User: What is the target?

Expert: It is bacterial 2-C-methyl-D-erythritol 2,4-cyclodiphosphate synthase, an enzyme of isoprenoid precursor synthesis.

User: Here is its sequence: MNIRIGNGYDIHRLAQERKLILGGVEISHSLGLLGHSDADVLTHAIMDAMLGALSLGDIGHYFPPSDDKWAGADSLMLLDRVNNLIQEQGWKVGNIDSVVVAERPKLKPHIQKMREKLAAVLQIEPNQVGVKATTNEKLGPVGEEKGICAYAVVLLVVSG

And here is the starting binder, a nanobody: QVQLVESGGGSVQAGGSLRLSCAASGSTLDRYTMAWFRQAPGKGREGVAVIIANGYYADAVKGRFTISQDNAKNTLYLQMNSLKPEDTAMYYCAAKDIKKRWSSFLDPADYDYWGQGTQVTVSS

Predicted complex (target, then binder):
């Protein structure tokens, strides 16, 4: 088969005194996401989808939280490393679709820039990177603004 | 703190090739995103290439220049082919800590550590 599909899911707690980074874009908000890296939940879900498409595990295998080297790292740099790994296996990203689930802040003004940054790192066009935002209708931890989660699906294609 | 030293510059006829090197010491390259910048006389520094996406290049050099990195030798390279007079500039190696956010890939304001530069002169 010349195609593979993967999916990824990630969730991070909202916390004070953290920057909110989604898809490589810093977004102004009173809270940010807690994690070992920059906690970019969207970029992490995409990386997990890419690794999952090839049964290579998850981002924790490649960027362990116990390794101080990755503390505070820009998740776009981690995405570049995962993309290199995929390409070494003979694959490239065909397209991505994703959803970010957050009550606040409103994400719509930032989506195009997320798509552009993700696409540039992945060496694809922005129209190959779908990013959508929705609320959780005030239900559960995400709906109660305790965290933000993201889902991603990635199609990989055999590179020439 | 990382220290960067460029070498390999010189004079060459249009259509020629040069290979620049940037030797790093004091830290390892895998803690940084590495890039090449250049500055022509009377102009500001402009991005040439960065080690991301298997080489992200300014439009003016795409297809002619290749950036690469050898972590074992702690050295960054720029292979410059099909050189043109407009490539004449002082070329700088630059490093950004992988922990820092960036605004774009080729913005000199995002890079914290710089070499002294090596001159490239391309005659017609």
């Amino acid at each position: 088969m010349n195609i593979r599909i993967g999916n990824g899911y990630d969730i991070h707690r909202l916390a004070q005194e953290r920057k909110l980074i989604l898809g490589g874009v810093e977004i102004s908000h009173s809270l940010g996401l807690l994690g070992h890296s920059d906690a970019d939940v969207l970029t992490h879900a995409i990386m997990d989808a890419m690794l999952g498409a090839l049964s290579l595990g998850d981002i924790g295998h490649y960027f362990p939280p116990s390794d101080d080297k990755w503390a505070g790292a820009d998740s776009l740099m981690l995405l570049d490393r995962v993309n290199n790994l995929i390409q070494e296996q003979g694959w490239k990203v065909g397209n991505i679709d994703s959803v970010v689930v957050a009550e606040r802040p409103k994400l719509k003004p930032h989506i195009q820039k997320m798509r552009e940054k993700l696409a540039a790192v992945l060496q694809i066009e922005p129209n190959q990177v779908g990013v959508k935002a929705t609320t959780n209708e005030k239900l559960g931890p995400v709906g109660e603004e305790k965290g933000i989660c993201a889902y991603a699906v990635v199609l990989l294609v055999v590179s020439g | 703190q990382v220290q960067l030293v460029e070498s390999g510059g010189g004079s060459v006829q249009a259509g020629g090739s040069l290979r620049l090197s940037c030797a790093a010491s004091g830290s390892t390259l895998d803690r940084y995103t590495m890039a090449w910048f250049r500055q022509a006389p009377g102009k500001g520094r402009e991005g040439v290439a960065v080690i991301i996406a298997n080489g992200y290049y300014a439009d003016a050099v795409k297809g002619r220049f290749t950036i690469s990195q050898d972590n074992a030798k702690n050295t960054l390279y720029l292979q410059m082919n099909s050189l043109k007079p407009e490539d004449t500039a002082m070329y700088y190696c630059a490093a950004k800590d992988i922990k820092k956010r960036w605004s774009s890939f080729l913005d000199p304001a995002d890079y914290d550590y710089w070499g002294q530069g090596t001159q490239v002169t391309v005659s017609s």

Where does it sit?

Expert: It covers a helical surface that includes the target's Lys69, Trp70, Met77, Asp80, Lys117 and Val121, and reaches loops around Ile21 and Asp74. All structures and binding outcomes here are computer predictions, not measurements. Numbering runs sequentially along each chain, with no antibody scheme, and each round mutates the best binder so far, the parent.

User: What does Arg31Phe + Arg101Tyr do?

Expert: It brings a predicted gain and becomes the parent. In CDR1, Arg31 has no stable contact, whereas Phe31 lies against the target's Lys69. In CDR3, Arg101 gives up salt bridges to the target's Asp38 and Asp74; Tyr101 still meets Ile21, adds Glu26 and hydrogen-bonds to its backbone. Elsewhere, the binder picks up hydrophobic contacts, though its Asn54 loses a hydrogen bond to the target's Gln87. Better packing may outweigh the lost polar contacts, but neither mutation can take sole credit.

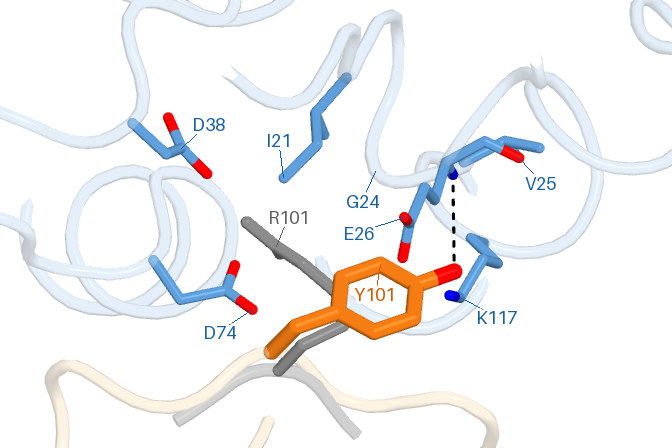
Arg101Tyr near the target's Ile21, Glu26, Asp38 and Asp74, with the old side chain gray, the new one orange and target residues blue. Each close-up shows one of several predicted models, with close polar atoms joined by dashes; the description keeps to bonds found in a majority of the models.

User: How about Thr33Gln + Lys96Arg?

Expert: The pair is predicted to destabilize the complex greatly, so the parent stays. Thr33 in CDR1 only grazes the target's Met77, and Lys96 in CDR3 has no stable contact. The variant cannot be placed reliably, and those sparse contacts don't explain why.

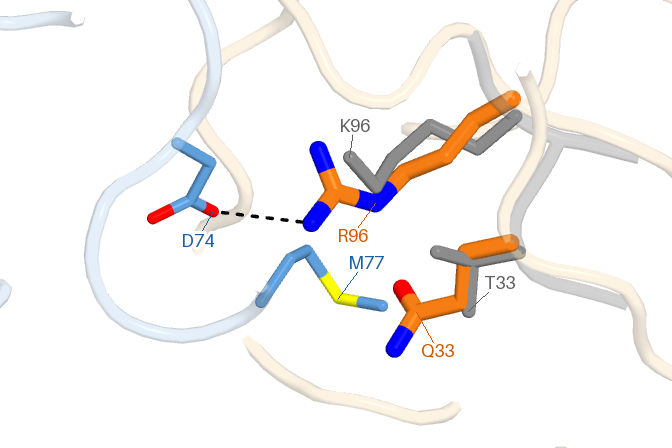
Thr33Gln + Lys96Arg with the target's Asp74 and Met77.

User: And Asn54Ser + Ile98Leu?

Expert: That is a large predicted loss, and it is dropped. Asn54 in CDR2 only brushes the target, but Ile98 in CDR3 nestles against the target's Trp70 and Met77 and makes a backbone-to-backbone hydrogen bond with Asp74. The variant has no dependable pose. Leucine's different branching might spoil that fit, though Ser54 could also be responsible.

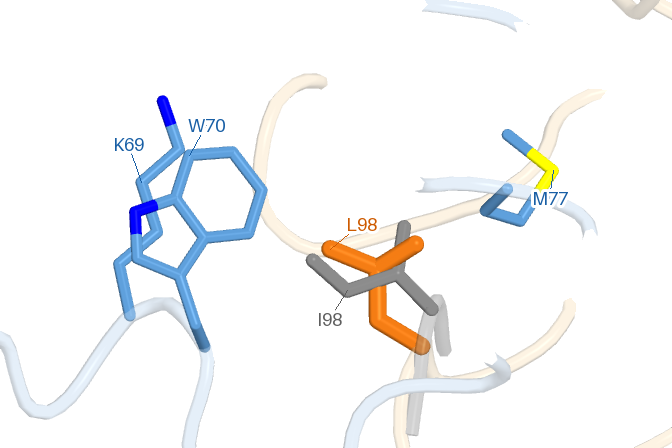
Ile98Leu with the target's Lys69, Trp70 and Met77.

User: What happens with Tyr101Glu + Phe105Met?

Expert: They are predicted to diminish binding sharply and are discarded. The pair removes CDR3 rings that rest on the target, Tyr101 on Ile21 and Glu26, and Phe105 on Leu76. No trustworthy pose emerges. Lost packing is a plausible cause, as is a negative charge near the target's Glu26.

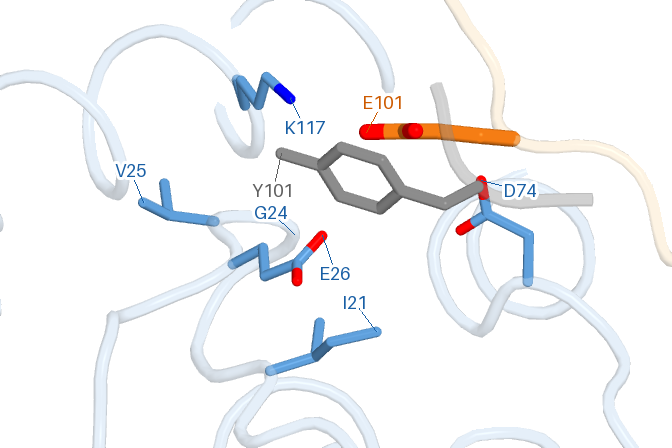
Tyr101Glu with the target's Ile21, Val25, Glu26 and Asp74.

User: What about Thr33Gln + Trp102Asn?

Expert: This combination is predicted to boost binding and becomes the parent. The longer Gln33 settles against the target's Met77, which threonine only skims. In CDR3, Asn102 keeps tryptophan's backbone hydrogen bond to the target's Lys117 and adds a hydrogen bond to Asp74. A small amide may suit this polar spot better than a bulky ring, although the two mutations aren't separated here.

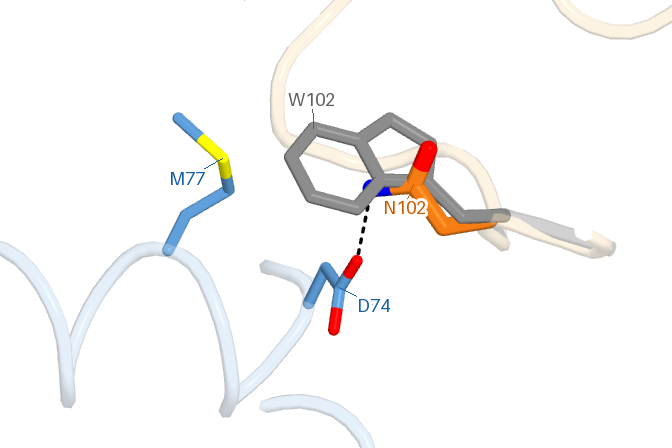
Trp102Asn with the target's Asp74 and Met77.

User: How does Phe31Leu + Lys100Asp fare?

Expert: The result is a large predicted loss with an uncertain pose, so the parent stands. Leu31 lacks the flat ring that Phe31 lays along the target's Lys69. Lys100 in CDR3 is in marginal contact with the target's Asp74, so an aspartate there might be repelled. Either could account for the result.

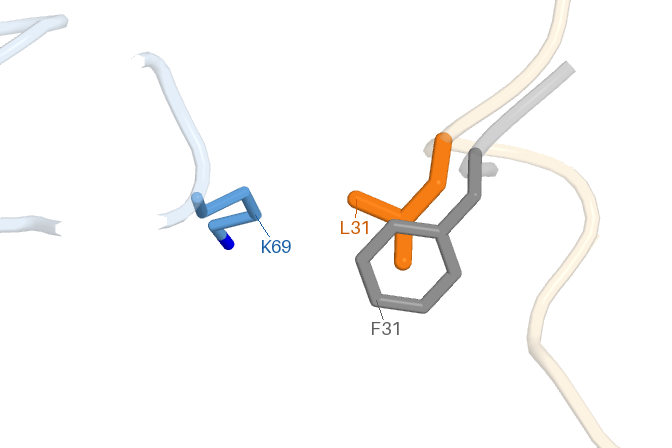
Phe31Leu with the target's Lys69.

User: And Asn54Val + Ile98Ser?

Expert: These are predicted to destabilize the complex severely and are not kept. In this parent, Asn54 hydrogen-bonds to the target's Gln87, which valine's side chain cannot do. Serine offers little to replace Ile98's hydrophobic contact with the target's Trp70 and Met77. With no reliable pose, both explanations remain inferences.

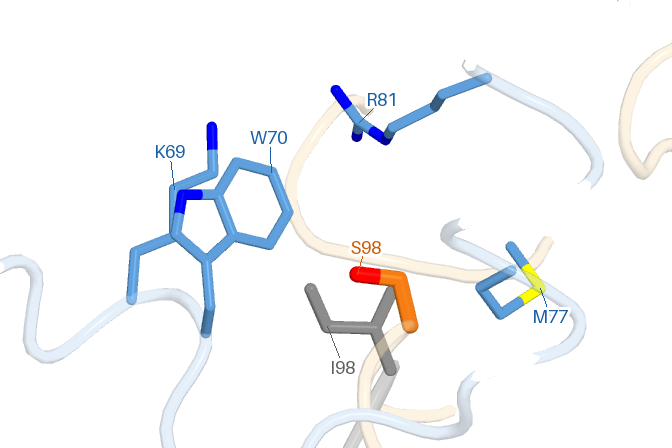
Ile98Ser, laid onto the parent's pose, with the target's Trp70, Met77 and Arg81.

User: What does Ile52Arg + Asn102Arg give?

Expert: It gives a steep predicted loss and is set aside. Ile52 in CDR2 fits against the target's Asp80 and Val121, while Asn102 bonds to Asp74 and Lys117. Nearby aspartates might seem to invite arginine, but the variant finds no convincing pose. One or both long side chains may simply lack room.

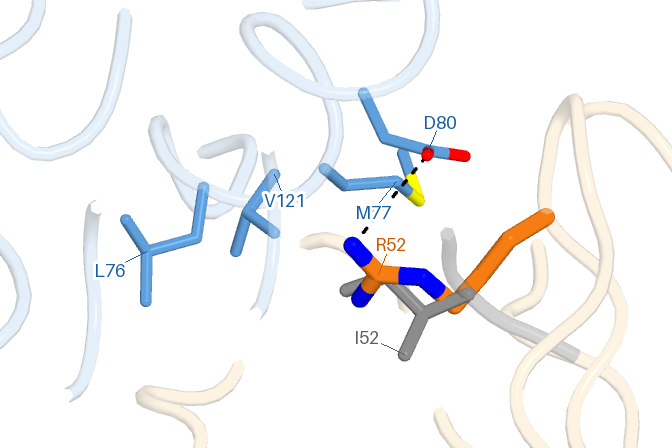
Ile52Arg with the target's Leu76, Met77, Asp80 and Val121.

User: What about Tyr101Ser alone?

Expert: It is predicted to diminish binding, so tyrosine stays. Ser101 makes only glancing contact with the target's Lys19, Ile21, Glu26 and Asp74, losing both tyrosine's packing and its hydrogen bond to the Glu26 backbone. A hydroxyl alone appears insufficient without the ring's reach and surface.

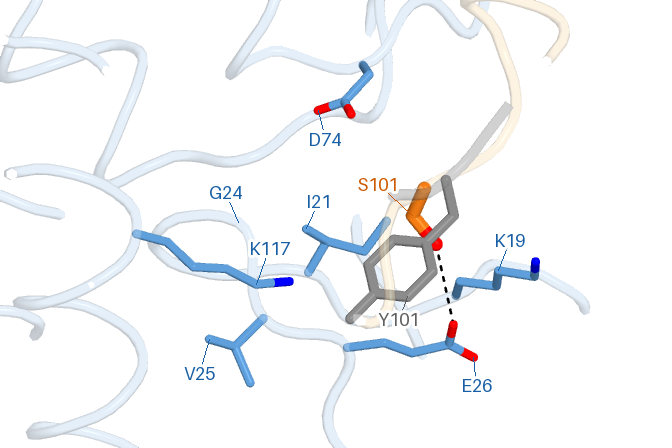
Tyr101Ser with the target's Lys19, Ile21, Glu26 and Asp74.

User: How does Asn102Pro + Ser103Asp turn out?

Expert: A large predicted loss leaves the parent in place. Proline cannot reproduce Asn102's hydrogen bond to the target's Asp74, and its rigid backbone may disturb the bond to Lys117. Ser103, next along CDR3, only skims the target's Lys113 and Lys117. The pose is too uncertain to show what aspartate does there.

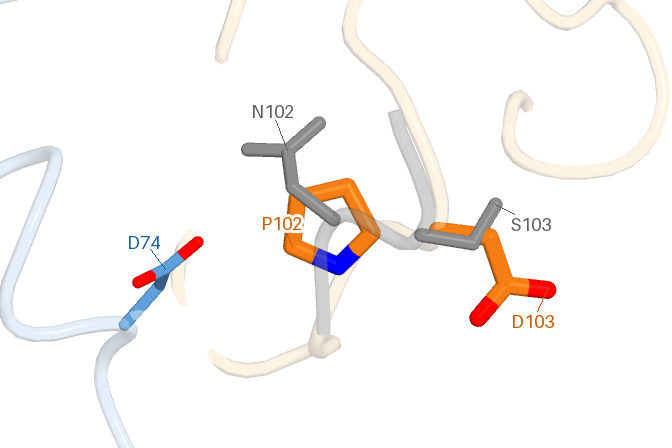
Asn102Pro + Ser103Asp with the target's Asp74.

User: And Lys96Arg by itself?

Expert: It is predicted to stabilize the complex and becomes the parent. Lys96 hardly reaches the target's Asp74, whereas arginine's longer, forked side chain forms a salt bridge with it. That apparently outweighs the loss of a backbone hydrogen bond between the binder's Ala53 and the target's Gln123.

Context matters here. This design differs from the second round's variant, a large predicted loss, only in having Asn102 instead of Trp102. Tryptophan may leave too little space for Gln33 and Arg96 together.

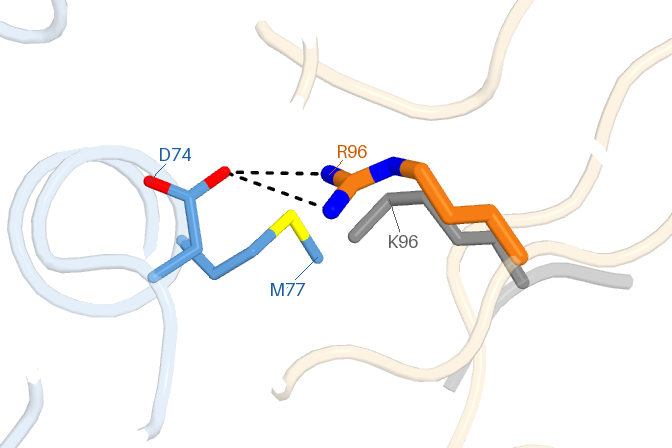
Lys96Arg with the target's Asp74 and Met77.

User: What follows from Asp30Gln + Lys99Arg?

Expert: The pair is predicted to diminish binding substantially and is dropped. In CDR1, Asp30 lightly touches the target's Lys69 and Arg81, while Gln30 holds no lasting contact. In CDR3, Lys99 hydrogen-bonds to the backbone of the target's Asp68 and Ala71 and rests against Ala71 and Gly72. Arg99 keeps only the Gly72 contact. The binder's Tyr101 gains contact with the target's Ile21, evidently too little to compensate.

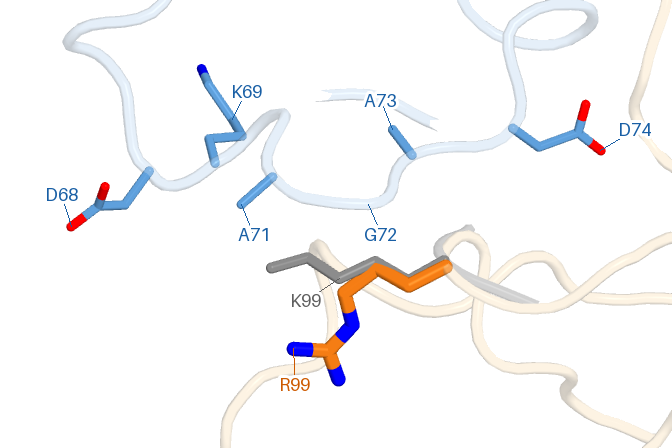
Lys99Arg with the target's Asp68, Ala71 and Gly72.

User: How about Lys100His + Ser103Asp?

Expert: They produce a large predicted loss, so neither is kept. His100, like lysine, just brushes the target's Asp74. Asp103 trades serine's backbone hydrogen bond to the target's Lys113 for a salt bridge with it and a backbone hydrogen bond to Lys117. However, the binder's Asn54 loses its bond to Gln87, and Ile98 its contact with Met77. A locally attractive charge pair may come at the expense of the wider fit, though His100 could also be the cause.

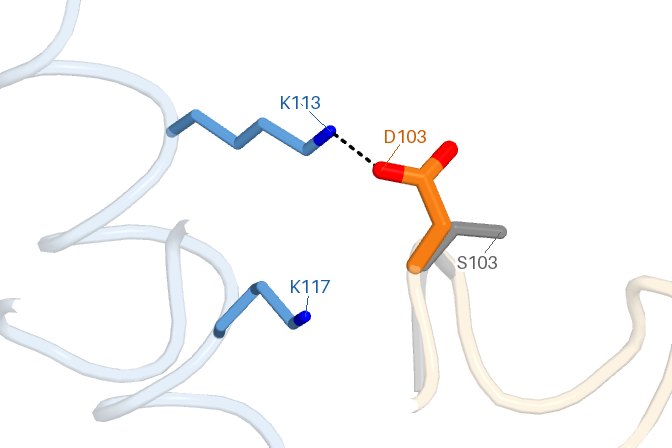
Ser103Asp with the target's Lys113 and Lys117.

User: And Ala53Leu + Tyr56Lys?

Expert: These CDR2 mutations are predicted to destabilize the complex markedly and are discarded. Ala53 tucks against the target's Val121 and Gln123 and makes a backbone hydrogen bond to Asp80, while Tyr56 covers Ala120. The variant's placement is unreliable. Leucine may overfill a tight spot, and lysine may be a poor substitute for a ring over a nonpolar residue.

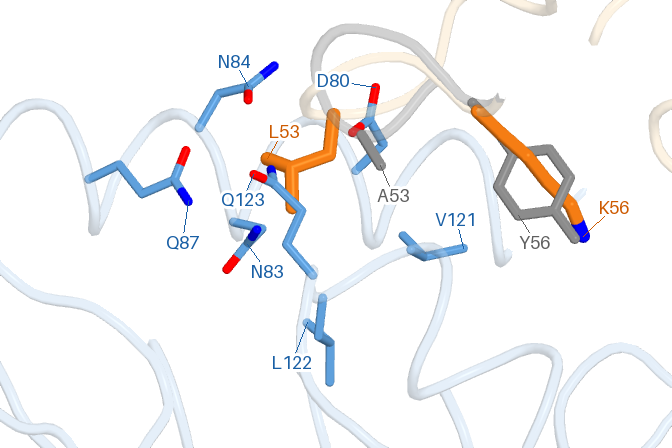
Ala53Leu + Tyr56Lys, laid onto the parent's pose, with the target's Asp80, Val121 and Gln123.

User: What does Lys99Arg do alone?

Expert: It causes a large predicted loss, so lysine stays. Arg99 again touches only the target's Gly72, without the hydrogen bonds to the Asp68 and Ala71 backbone. The binder's Ile52 gains contact with Met77, but Asn54 and Tyr101 lose their hydrogen bonds to Gln87 and Glu26. Arg99 is therefore enough to explain the earlier predicted loss with Asp30Gln. Lysine's compact amino group probably fits among these backbone carbonyls in a way that arginine's broad, flat tip cannot.

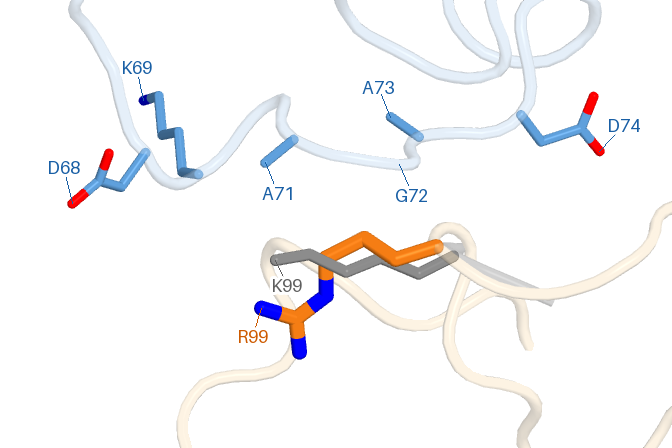
Lys99Arg with the target's Asp68, Ala71 and Gly72.

User: Which design is best overall?

Expert: It is the one carrying Arg31Phe + Thr33Gln + Lys96Arg + Arg101Tyr + Trp102Asn, a large predicted gain over the start with a confidently modelled interface.

Its sequence is: QVQLVESGGGSVQAGGSLRLSCAASGSTLDFYQMAWFRQAPGKGREGVAVIIANGYYADAVKGRFTISQDNAKNTLYLQMNSLKPEDTAMYYCAARDIKKYNSSFLDPADYDYWGQGTQVTVSS

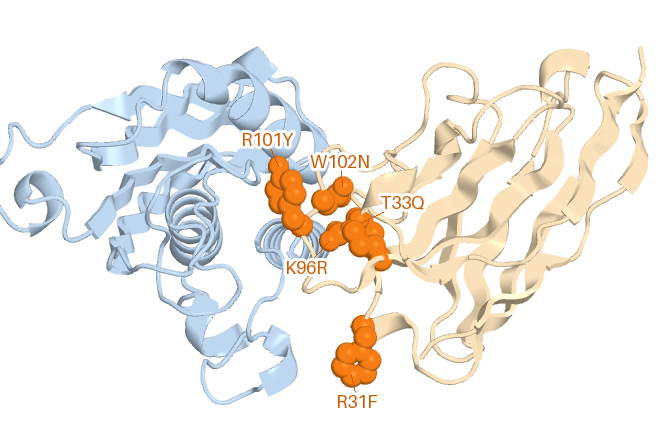
The final complex, with the target pale blue, the binder pale orange and side chains that differ from the start as orange spheres.

User: So what does this target want from a binder?

Expert: The predictions favor an interface carried largely by CDR3. The clearest preferences come from single mutations: Arg96 to pair with the target's Asp74, Lys99 to bond to the backbone of Asp68 and Ala71, and Tyr101 to reach the loop around Val25 and Glu26. Alongside Gln33 and Arg96, they also favor the smaller Asn102 over tryptophan.

Support for the rest comes from contacts and paired mutations. The binder's Phe31, Tyr56 and Phe105 provide rings against the target's Lys69, Ala120 and Leu76, respectively. Gln33 and the hydrophobic Ile98 meet Met77, Ile52 and the small Ala53 fit beside Asp80 and Val121, and the polar Asn54 and Ser103 bond to Gln87 and Lys113.

The predictions argue against arginine at binder position 99 and serine at 101, and more tentatively against extra bulk at 52 and 53, replacing Ile98, or adding acidic residues at 100, 101 and 103. Matching charge is not enough: swapping lysine for arginine is a predicted gain at 96, given Asn102, and a large predicted loss at 99.